Side chains at the interface of an antibody Fv and thymidylate synthase

The starting design is an antibody Fv that sits against a strand and the neighbouring helices of its target, a Sphingomonas sequence annotated as thymidylate synthase (possibly a single domain of it). Every structure and every effect on binding described here is predicted by computation, not measured.

The target sequence is: MARADLDTPVRRSTSAATAEIDGQLVALDINKGVCYGLNEVGTRIWGLIDAPMSARAISAILVDEYDVDQATAEEQTLDLILELLAAELAISA

The starting design is: VH: QVQLQQSGPRLVRPSQTLSLTCAISGDFGESSPKKLSWIRQSPSRGLEWLGRTSLSFASLNEYAVSVKSRITVNPDTSRNQFTLQLNSVTPEDTALYYCAREVEEEDAVIFRYWGQGTLVTVSS VL: QSALTQPASVSGSPGQSITISCTGTSSDVGYLDALTWYQQHPDKAPKVLLYYVDKRYSGVSSRFSGSKSGNTASLTISGLQAEDQADYHCSSYLSSTVAVFGGGTKLTVL

The predicted pose of the binder on its target:
Amino acid sequence: MARADLDTPVRRSTSAATAEIDGQLVALDINKGVCYGLNEVGTRIWGLIDAPMSARAISAILVDEYDVDQATAEEQTLDLILELLAAELAISA
Amino acid sequence: QVQLQQSGPRLVRPSQTLSLTCAISGDFGESSPKKLSWIRQSPSRGLEWLGRTSLSFASLNEYAVSVKSRITVNPDTSRNQFTLQLNSVTPEDTALYYCAREVEEEDAVIFRYWGQGTLVTVSS
Amino acid sequence: QSALTQPASVSGSPGQSITISCTGTSSDVGYLDALTWYQQHPDKAPKVLLYYVDKRYSGVSSRFSGSKSGNTASLTISGLQAEDQADYHCSSYLSSTVAVFGGGTKLTVL
């Protein structure tokens, strides 16, 4: 399993088919029979990792865009990044 | 310590939306976030995983392809709960529905904590 | 149907050892490495017995053991007791994303 901390840059993987439906990301992993969906904030994060970006940098942006404190943003962004890495939707850059 | 309490209707008419809520209480911990799932059980199909989410501002949801067009799982971090919505139900959706929380043991993912179950009947 | 196949029922007498099998599809033998066993008594939620094929969850009796050979995992209950009468489910996680369950096995203690 890929490891990441707050300062590890990550970017999107191209390993899964993706689409945007109603402003939210949908991805299908046909080998596993699972469909992924990101909520609004998750979709914003997905947009930000079009190029390598760390969870700390992402969190600074989210604090400015959403009603969330820095500690919560850092914890929950890193959690999502780890999920994206485990699902192979993102990779370490 | 961790307890999952389910609520929602037990009878739903065909073509309507099945809606269930799972409230999490106890020392859920500030350790790594845990994934929360809906799993149903019927005599004909046994245990069937439906979908997964986390209680997070930024969430990745996962759904079984068999129900992907009809299912939504929504976290509500402010109330420490999450919901299942299953649209356009038919009698084949009649089942005992569980919410469950995963834990990791030596990197193995197991469903350690389960709600009490809600038997939902889909009938005219 | 399920990618994990279990016998519908097994039975045994008190004191015997019994084995419940869980067979994966021939192409997916690797996911049996992360196989978990659950016990479910009537009207109750499943309870974890074993994970990683043979590791007992905290508090589980040593009468429960697990093994794997080829594409078949096995749960063995030694010294069968009346309280072991329950349904038993195998489950696995494919690459930590999707849970798959076997069809379940009803154990009857005669």

Residues are numbered sequentially along each chain, not by an antibody scheme, and binder residues are marked VH or VL. CDR-H2 and the framework after it run alongside the target strand, where VH Ser59, Asn61, Tyr63 and Val65 form backbone-to-backbone hydrogen bonds with target Asn39, Gly37, Cys35 and Gly33, respectively. VH Phe57 rests against target Val41, Val68 and Gln76, and VH Leu60 against target Tyr36, Leu38, Glu83 and Leu84. VH Lys35 forms a salt bridge with target Glu83, while CDR-L3 meets target Lys32 and Val34. Each round makes one swap in the template, meaning the best design so far.

Round 1 makes the swap VH L55I in CDR-H2, and predicted affinity is about the same, so the starting design remains the template. Leucine and isoleucine both only graze target Gln76, which probably leaves the target little means of telling the isomers apart. Elsewhere, VH Lys68 gains contact with target Leu28, with no evident benefit.

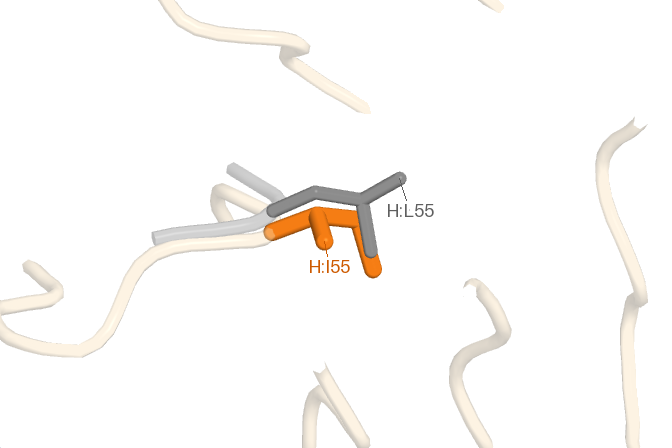
VH L55I is shown with the old side chain gray and the new one orange; target residues are blue in the close-ups, but none is near enough to appear here. These views use one predicted model apiece and draw its polar contacts as dashes; the discussion ignores those that don't recur across predictions.

Round 2 tries VH F57S, also in CDR-H2, and predicted affinity decreases. Serine keeps the backbone hydrogen bonds to target Asn39 and Gln76 but gives up the ring's packing against target Val41, Val68 and Gln76. The hydrogen bond from VH Ser56 to target Gln76 goes too. A small polar side chain apparently cannot cover this largely nonpolar patch, and the template keeps phenylalanine.

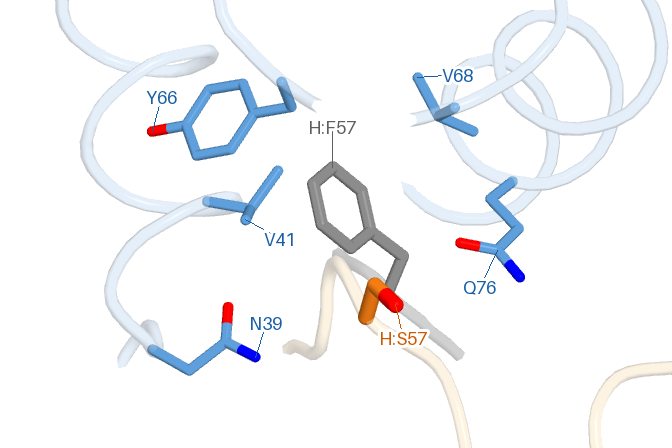
VH F57S is shown with target Asn39, Val41, Tyr66, Val68 and Gln76.

In round 3, the CDR-H2 swap VH S59R is predicted to be helpful. The backbone hydrogen bonds to target Asn39 persist, while serine's side-chain hydrogen bond to that residue gives way to packing by arginine. The longer side chain may cover more surface, and its positive charge may suit a target rich in acidic residues, although no salt bridge appears. This design becomes the template.

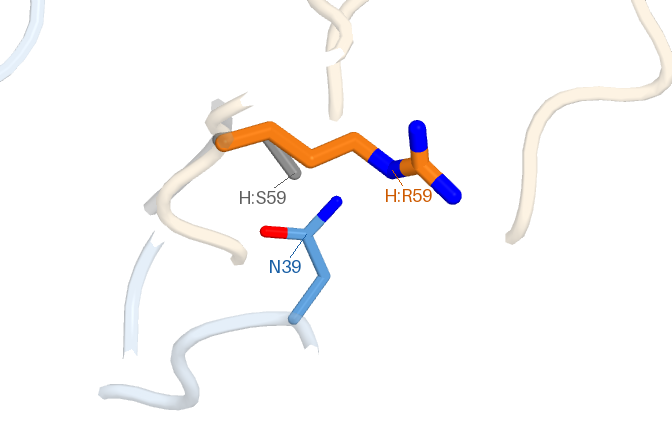
VH S59R is shown beside target Asn39.

Round 4 moves one residue along CDR-H2 to VH L60Q, and predicted affinity is far lower. In the template, leucine lies against target Tyr36 and Leu38. With glutamine, the binder cannot be placed reliably, so there are no new contacts to read. A plausible cause is the cost of burying a polar amide on a hydrophobic surface. Leucine stays.

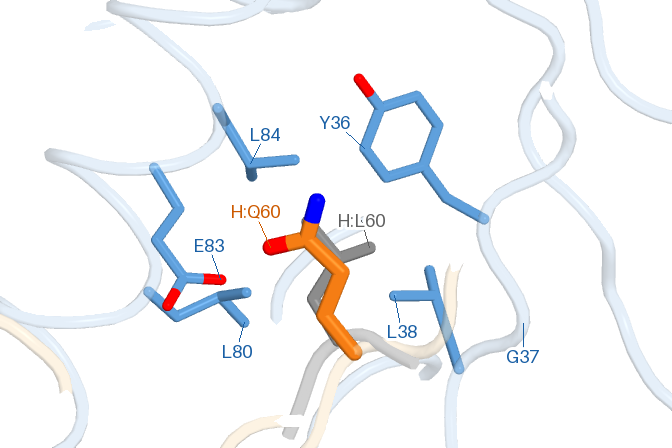
VH L60Q is shown among target Tyr36, Leu38, Leu80, Glu83 and Leu84.

With VH A58P in round 5, predicted affinity hardly moves. Alanine at this CDR-H2 position touches target Val41, and proline keeps that contact while also reaching target Ile45, Gln76 and Leu80. VL Ser96 settles against target Ala86 as well. The contacts do not explain why the added packing brings no gain, and the swap is not carried forward.

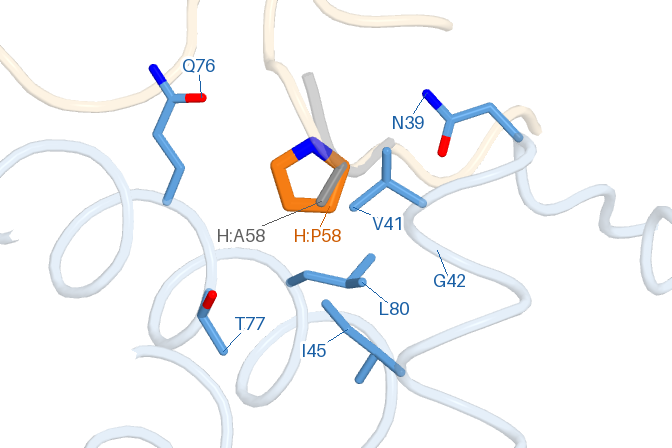
VH A58P is shown with target residues including Val41, Ile45, Gln76 and Leu80.

Round 6 turns to CDR-H1 with VH P33S, which is predicted to be harmless. Proline rests on target Asp79, whereas serine only brushes it. Contact between a nonpolar ring and a charged residue may be worth little to begin with. The template is unchanged.

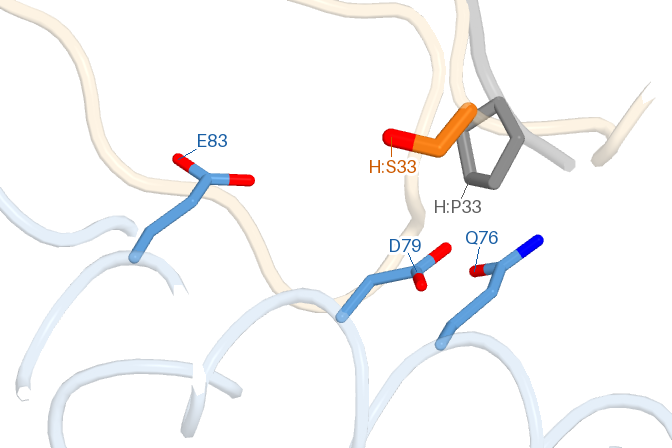
VH P33S is shown near target Gln76, Asp79 and Glu83.

In round 7, VL L94I in CDR-L3 leaves predicted affinity about where it is. Both side chains lie against target Lys32. Lysine has a long hydrocarbon stem, and either isomer can presumably lean on it equally well. The template retains leucine.

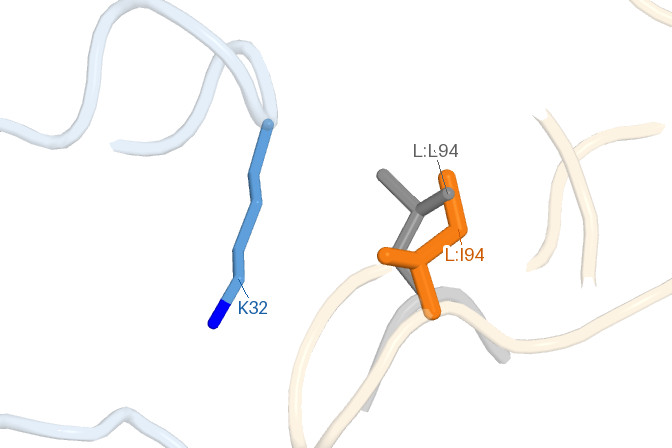
VL L94I is shown beside target Lys32.

Round 8 tries VH L60V, and predicted affinity is lower. Valine preserves leucine's contacts with target Tyr36 and Leu38 and adds target Leu80 and Glu83, while VH Ser56 gains packing against target Gln76. These contacts alone do not account for the loss. Valine is shorter and branches next to the backbone, so it may fill the space less snugly even while touching more neighbours. The swap is dropped.

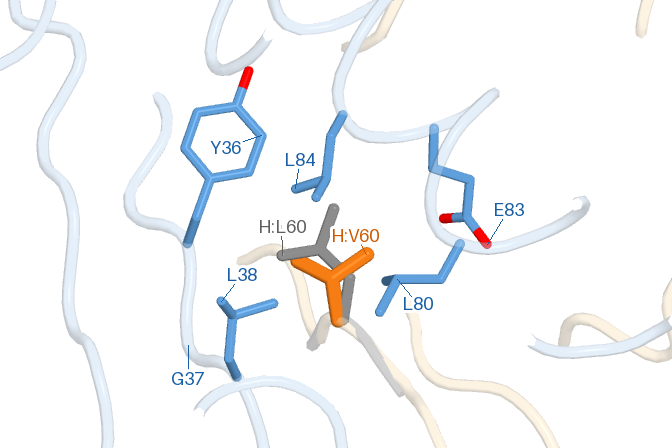
VH L60V is shown with target Tyr36, Leu38, Leu80, Glu83 and Leu84.

The swap in round 9 is VH P33H, and predicted affinity is essentially unchanged. Proline's contact with target Asp79 disappears, and histidine finds no lasting partner on the target. This supports the inference that the proline contact is dispensable. The template stays as it is.

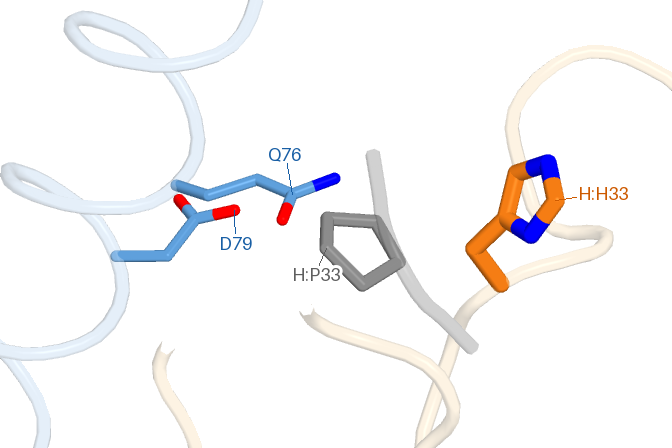
VH P33H is shown near target Gln76 and Asp79.

In round 10, VH L60K is predicted to be very harmful. Leucine's packing against target Tyr36 and Leu38 gives way to a complex too uncertain to interpret. Lysine offers a hydrocarbon stem, but it ends in a charge that is probably costly to take out of water at this site. The template keeps leucine.

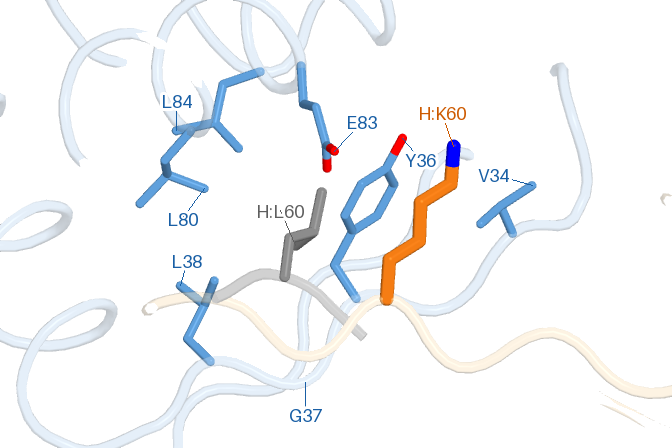
VH L60K is shown among target Val34, Tyr36, Leu38, Leu80, Glu83 and Leu84.

Round 11 makes the swap VH P33G, with little effect on predicted affinity. Glycine barely reaches target Asp79, where proline makes firmer contact. Elsewhere, VH Asp107 picks up a contact with target Met1, and VL Thr97 loses its hydrogen bond to target Tyr36. Neither proline's ring nor its stiffness seems necessary here, but with nothing gained the template is unchanged.

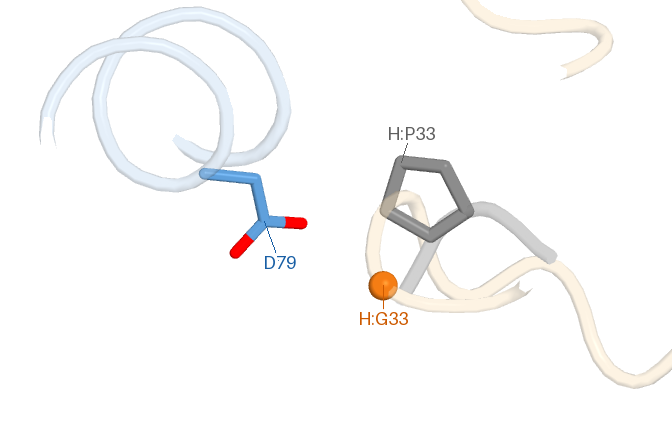
VH P33G is shown near target Asp79, with the old binder overlaid on the new pose.

With VH L60Y in round 12, predicted affinity decreases sharply. No trustworthy arrangement of the complex emerges, so the explanation rests on chemistry. The space that leucine occupies beside target Tyr36 and Leu38 may be too tight for a rigid aromatic ring and poorly suited to its hydroxyl. The swap is discarded.

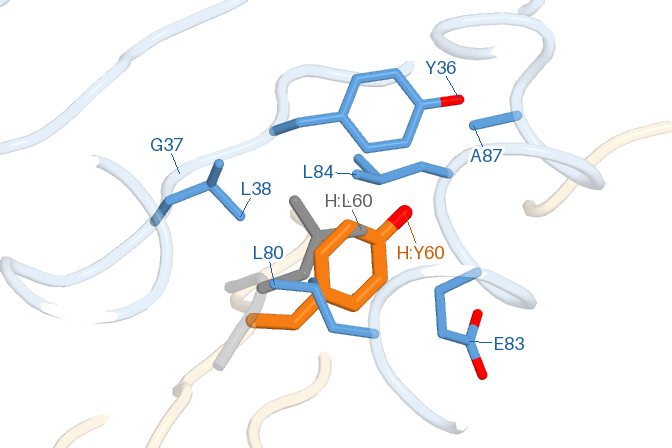
VH L60Y is shown with target Tyr36, Leu38, Leu80, Glu83, Leu84 and Ala87.

Round 13 tries VL T97G in CDR-L3, and the swap is predicted to be harmless. Threonine's hydrogen bond to target Tyr36 is lost, and glycine makes no persistent contact. However, the neighbouring VL Ser96 now bonds to target Tyr36 through its backbone and touches target Lys32, which may compensate. The template retains threonine.

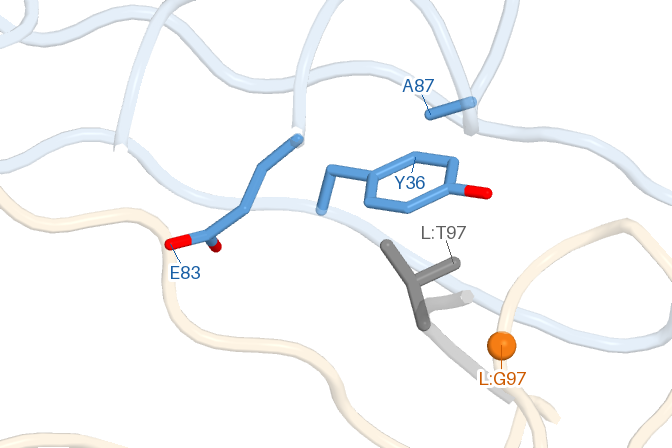
VL T97G is shown near target Tyr36, Glu83 and Ala87.

In round 14, the swap is VL S96G in the same loop, and predicted affinity increases. Serine only skims target Ala86, whereas glycine forms a backbone hydrogen bond to target Tyr36, and VL Thr97 gives up its own bond to that residue. A similar exchange brings no gain in round 13, so the new bond is unlikely to be the whole explanation. Glycine allows backbone angles that other residues resist, and it may let the loop make this bond with less strain. The design, now carrying VH S59R and VL S96G, becomes the template.

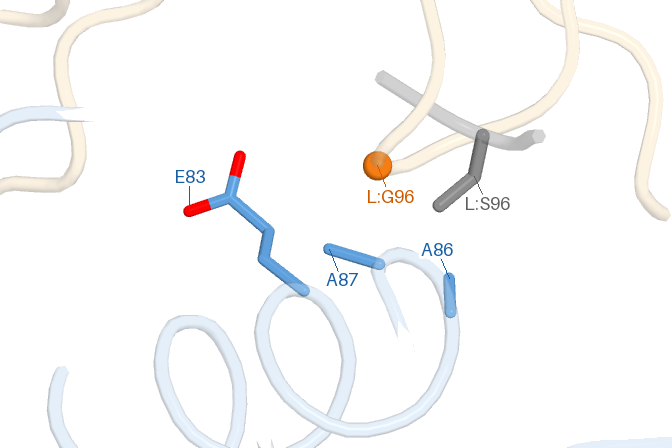
VL S96G is shown near target Glu83, Ala86 and Ala87.

Round 15 makes the CDR-L1 swap VL L35I, and predicted affinity stays about level. Neither residue is in sustained contact with the target, so this conservative change probably leaves the binding surface much as it is. It is not carried forward.

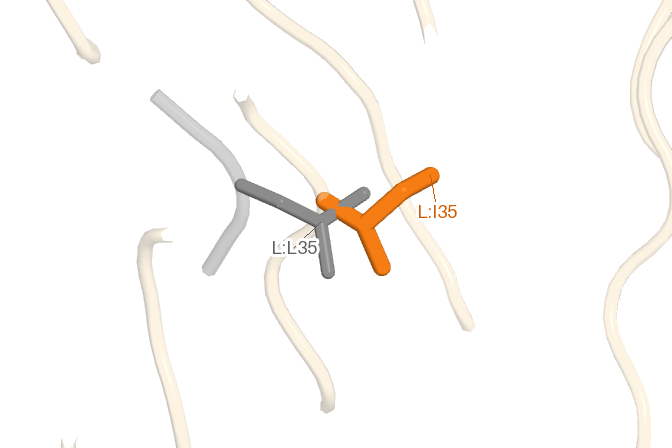
VL L35I is shown, with no target residue close enough to be drawn.

VH F57H, in round 16, is predicted to be harmful. In the current template, phenylalanine nestles against target Val41, Leu62, Val68, Ala73 and Gln76. Histidine loses that packing and keeps only the backbone hydrogen bonds to target Asn39 and Gln76, and VH Lys68 also loses contact with target Leu28. Taken with the serine result, this suggests that the patch needs a large hydrophobic group, for which a smaller polar ring is a poor substitute. Phenylalanine stays.

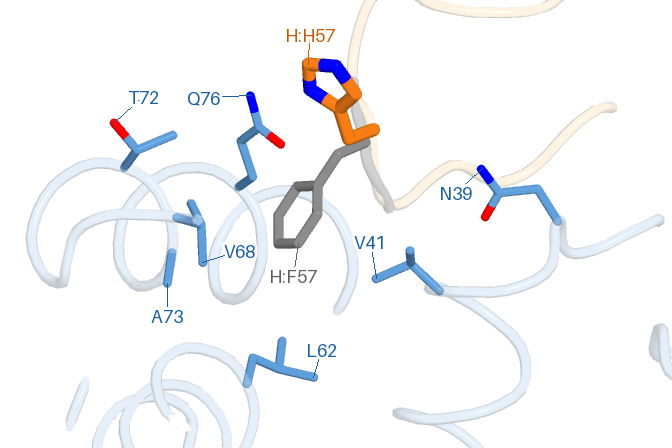
VH F57H is shown with target Asn39, Val41, Leu62, Val68, Ala73 and Gln76.

Round 17 tries VH R59E, and predicted affinity is much lower. Glutamate keeps arginine's backbone hydrogen bonds and packing with target Asn39, so the local contacts do not explain the drop. Elsewhere, VL Gly96 loses its bond to target Tyr36, although VH Ala58 gains contact with target Leu80 and VH Glu62 is no longer close to the like charge of target Glu83. Longer-range electrostatics is a reasonable inference, since against this acidic target the predictions put positive arginine above neutral serine and negative glutamate well below arginine. The template keeps arginine.

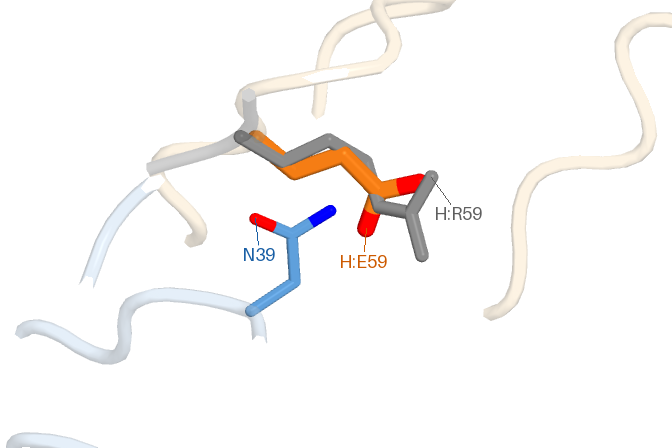
VH R59E is shown beside target Asn39.

In round 18, VH L60T is predicted to be strongly harmful. Leucine in this template contacts target Tyr36, Leu38, Glu83 and Leu84. Threonine retains packing only with target Leu38 and forms a hydrogen bond to target Glu83. VL Gly96 also loses its bond to target Tyr36, while VL Ser95 gains contact with target Lys32. Threonine resembles valine in shape but carries a hydroxyl, so its larger penalty suggests that polarity adds to the cost of a short side chain. The swap is not kept.

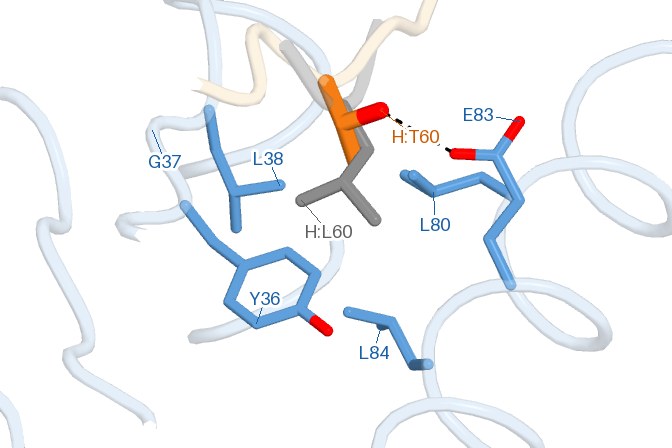
VH L60T is shown among target Tyr36, Leu38, Leu80, Glu83 and Leu84.

The best design overall is the template from round 14, which differs from the start by VH S59R and VL S96G. Its predicted affinity is far higher than that of the starting design, and its interface is modelled with confidence.

Its sequence is: VH: QVQLQQSGPRLVRPSQTLSLTCAISGDFGESSPKKLSWIRQSPSRGLEWLGRTSLSFARLNEYAVSVKSRITVNPDTSRNQFTLQLNSVTPEDTALYYCAREVEEEDAVIFRYWGQGTLVTVSS VL: QSALTQPASVSGSPGQSITISCTGTSSDVGYLDALTWYQQHPDKAPKVLLYYVDKRYSGVSSRFSGSKSGNTASLTISGLQAEDQADYHCSSYLSGTVAVFGGGTKLTVL

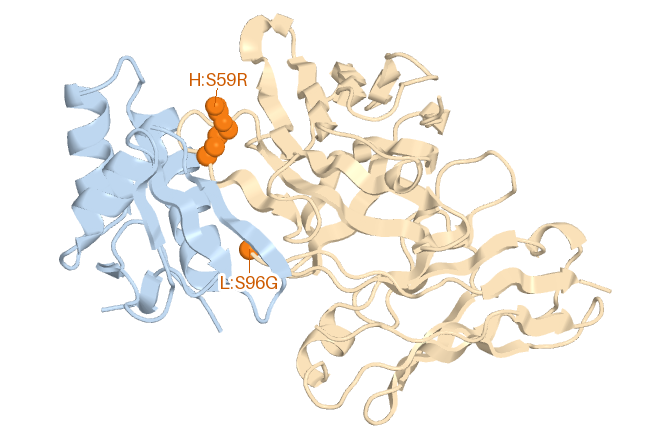
The whole final complex is shown with the target pale blue, the binder pale orange, and the changed residues of VH S59R and VL S96G as orange spheres.

For this target, the predictions favor a binder that pairs its backbone with the target stretch from Gly33 to Asn39 and anchors that pairing with hydrophobic side chains from CDR-H2. VH position 57 does best with phenylalanine, whose nonpolar ring covers the patch around target Val41, Leu62, Val68 and Ala73. VH position 60 does best with leucine, which appears to have the size and shape for the site at target Tyr36 and Leu38. Arginine is favored at VH position 59, probably in part for its charge, and glycine at VL position 96, where the backbone bonds to target Tyr36. In the final model, VH Lys35 forms salt bridges with target Asp79 and Glu83, and VH Arg52 with target Glu83, though no swap tests their worth.

The predictions argue against small or polar residues at VH position 57, a negative charge at VH position 59, and shorter, polar, charged or bulky aromatic replacements at VH position 60. The swaps tried at VH positions 33, 55 and 58 and VL positions 35, 94 and 97 make little difference, so those sites appear to offer some freedom, and extra contacts alone do not guarantee higher predicted affinity.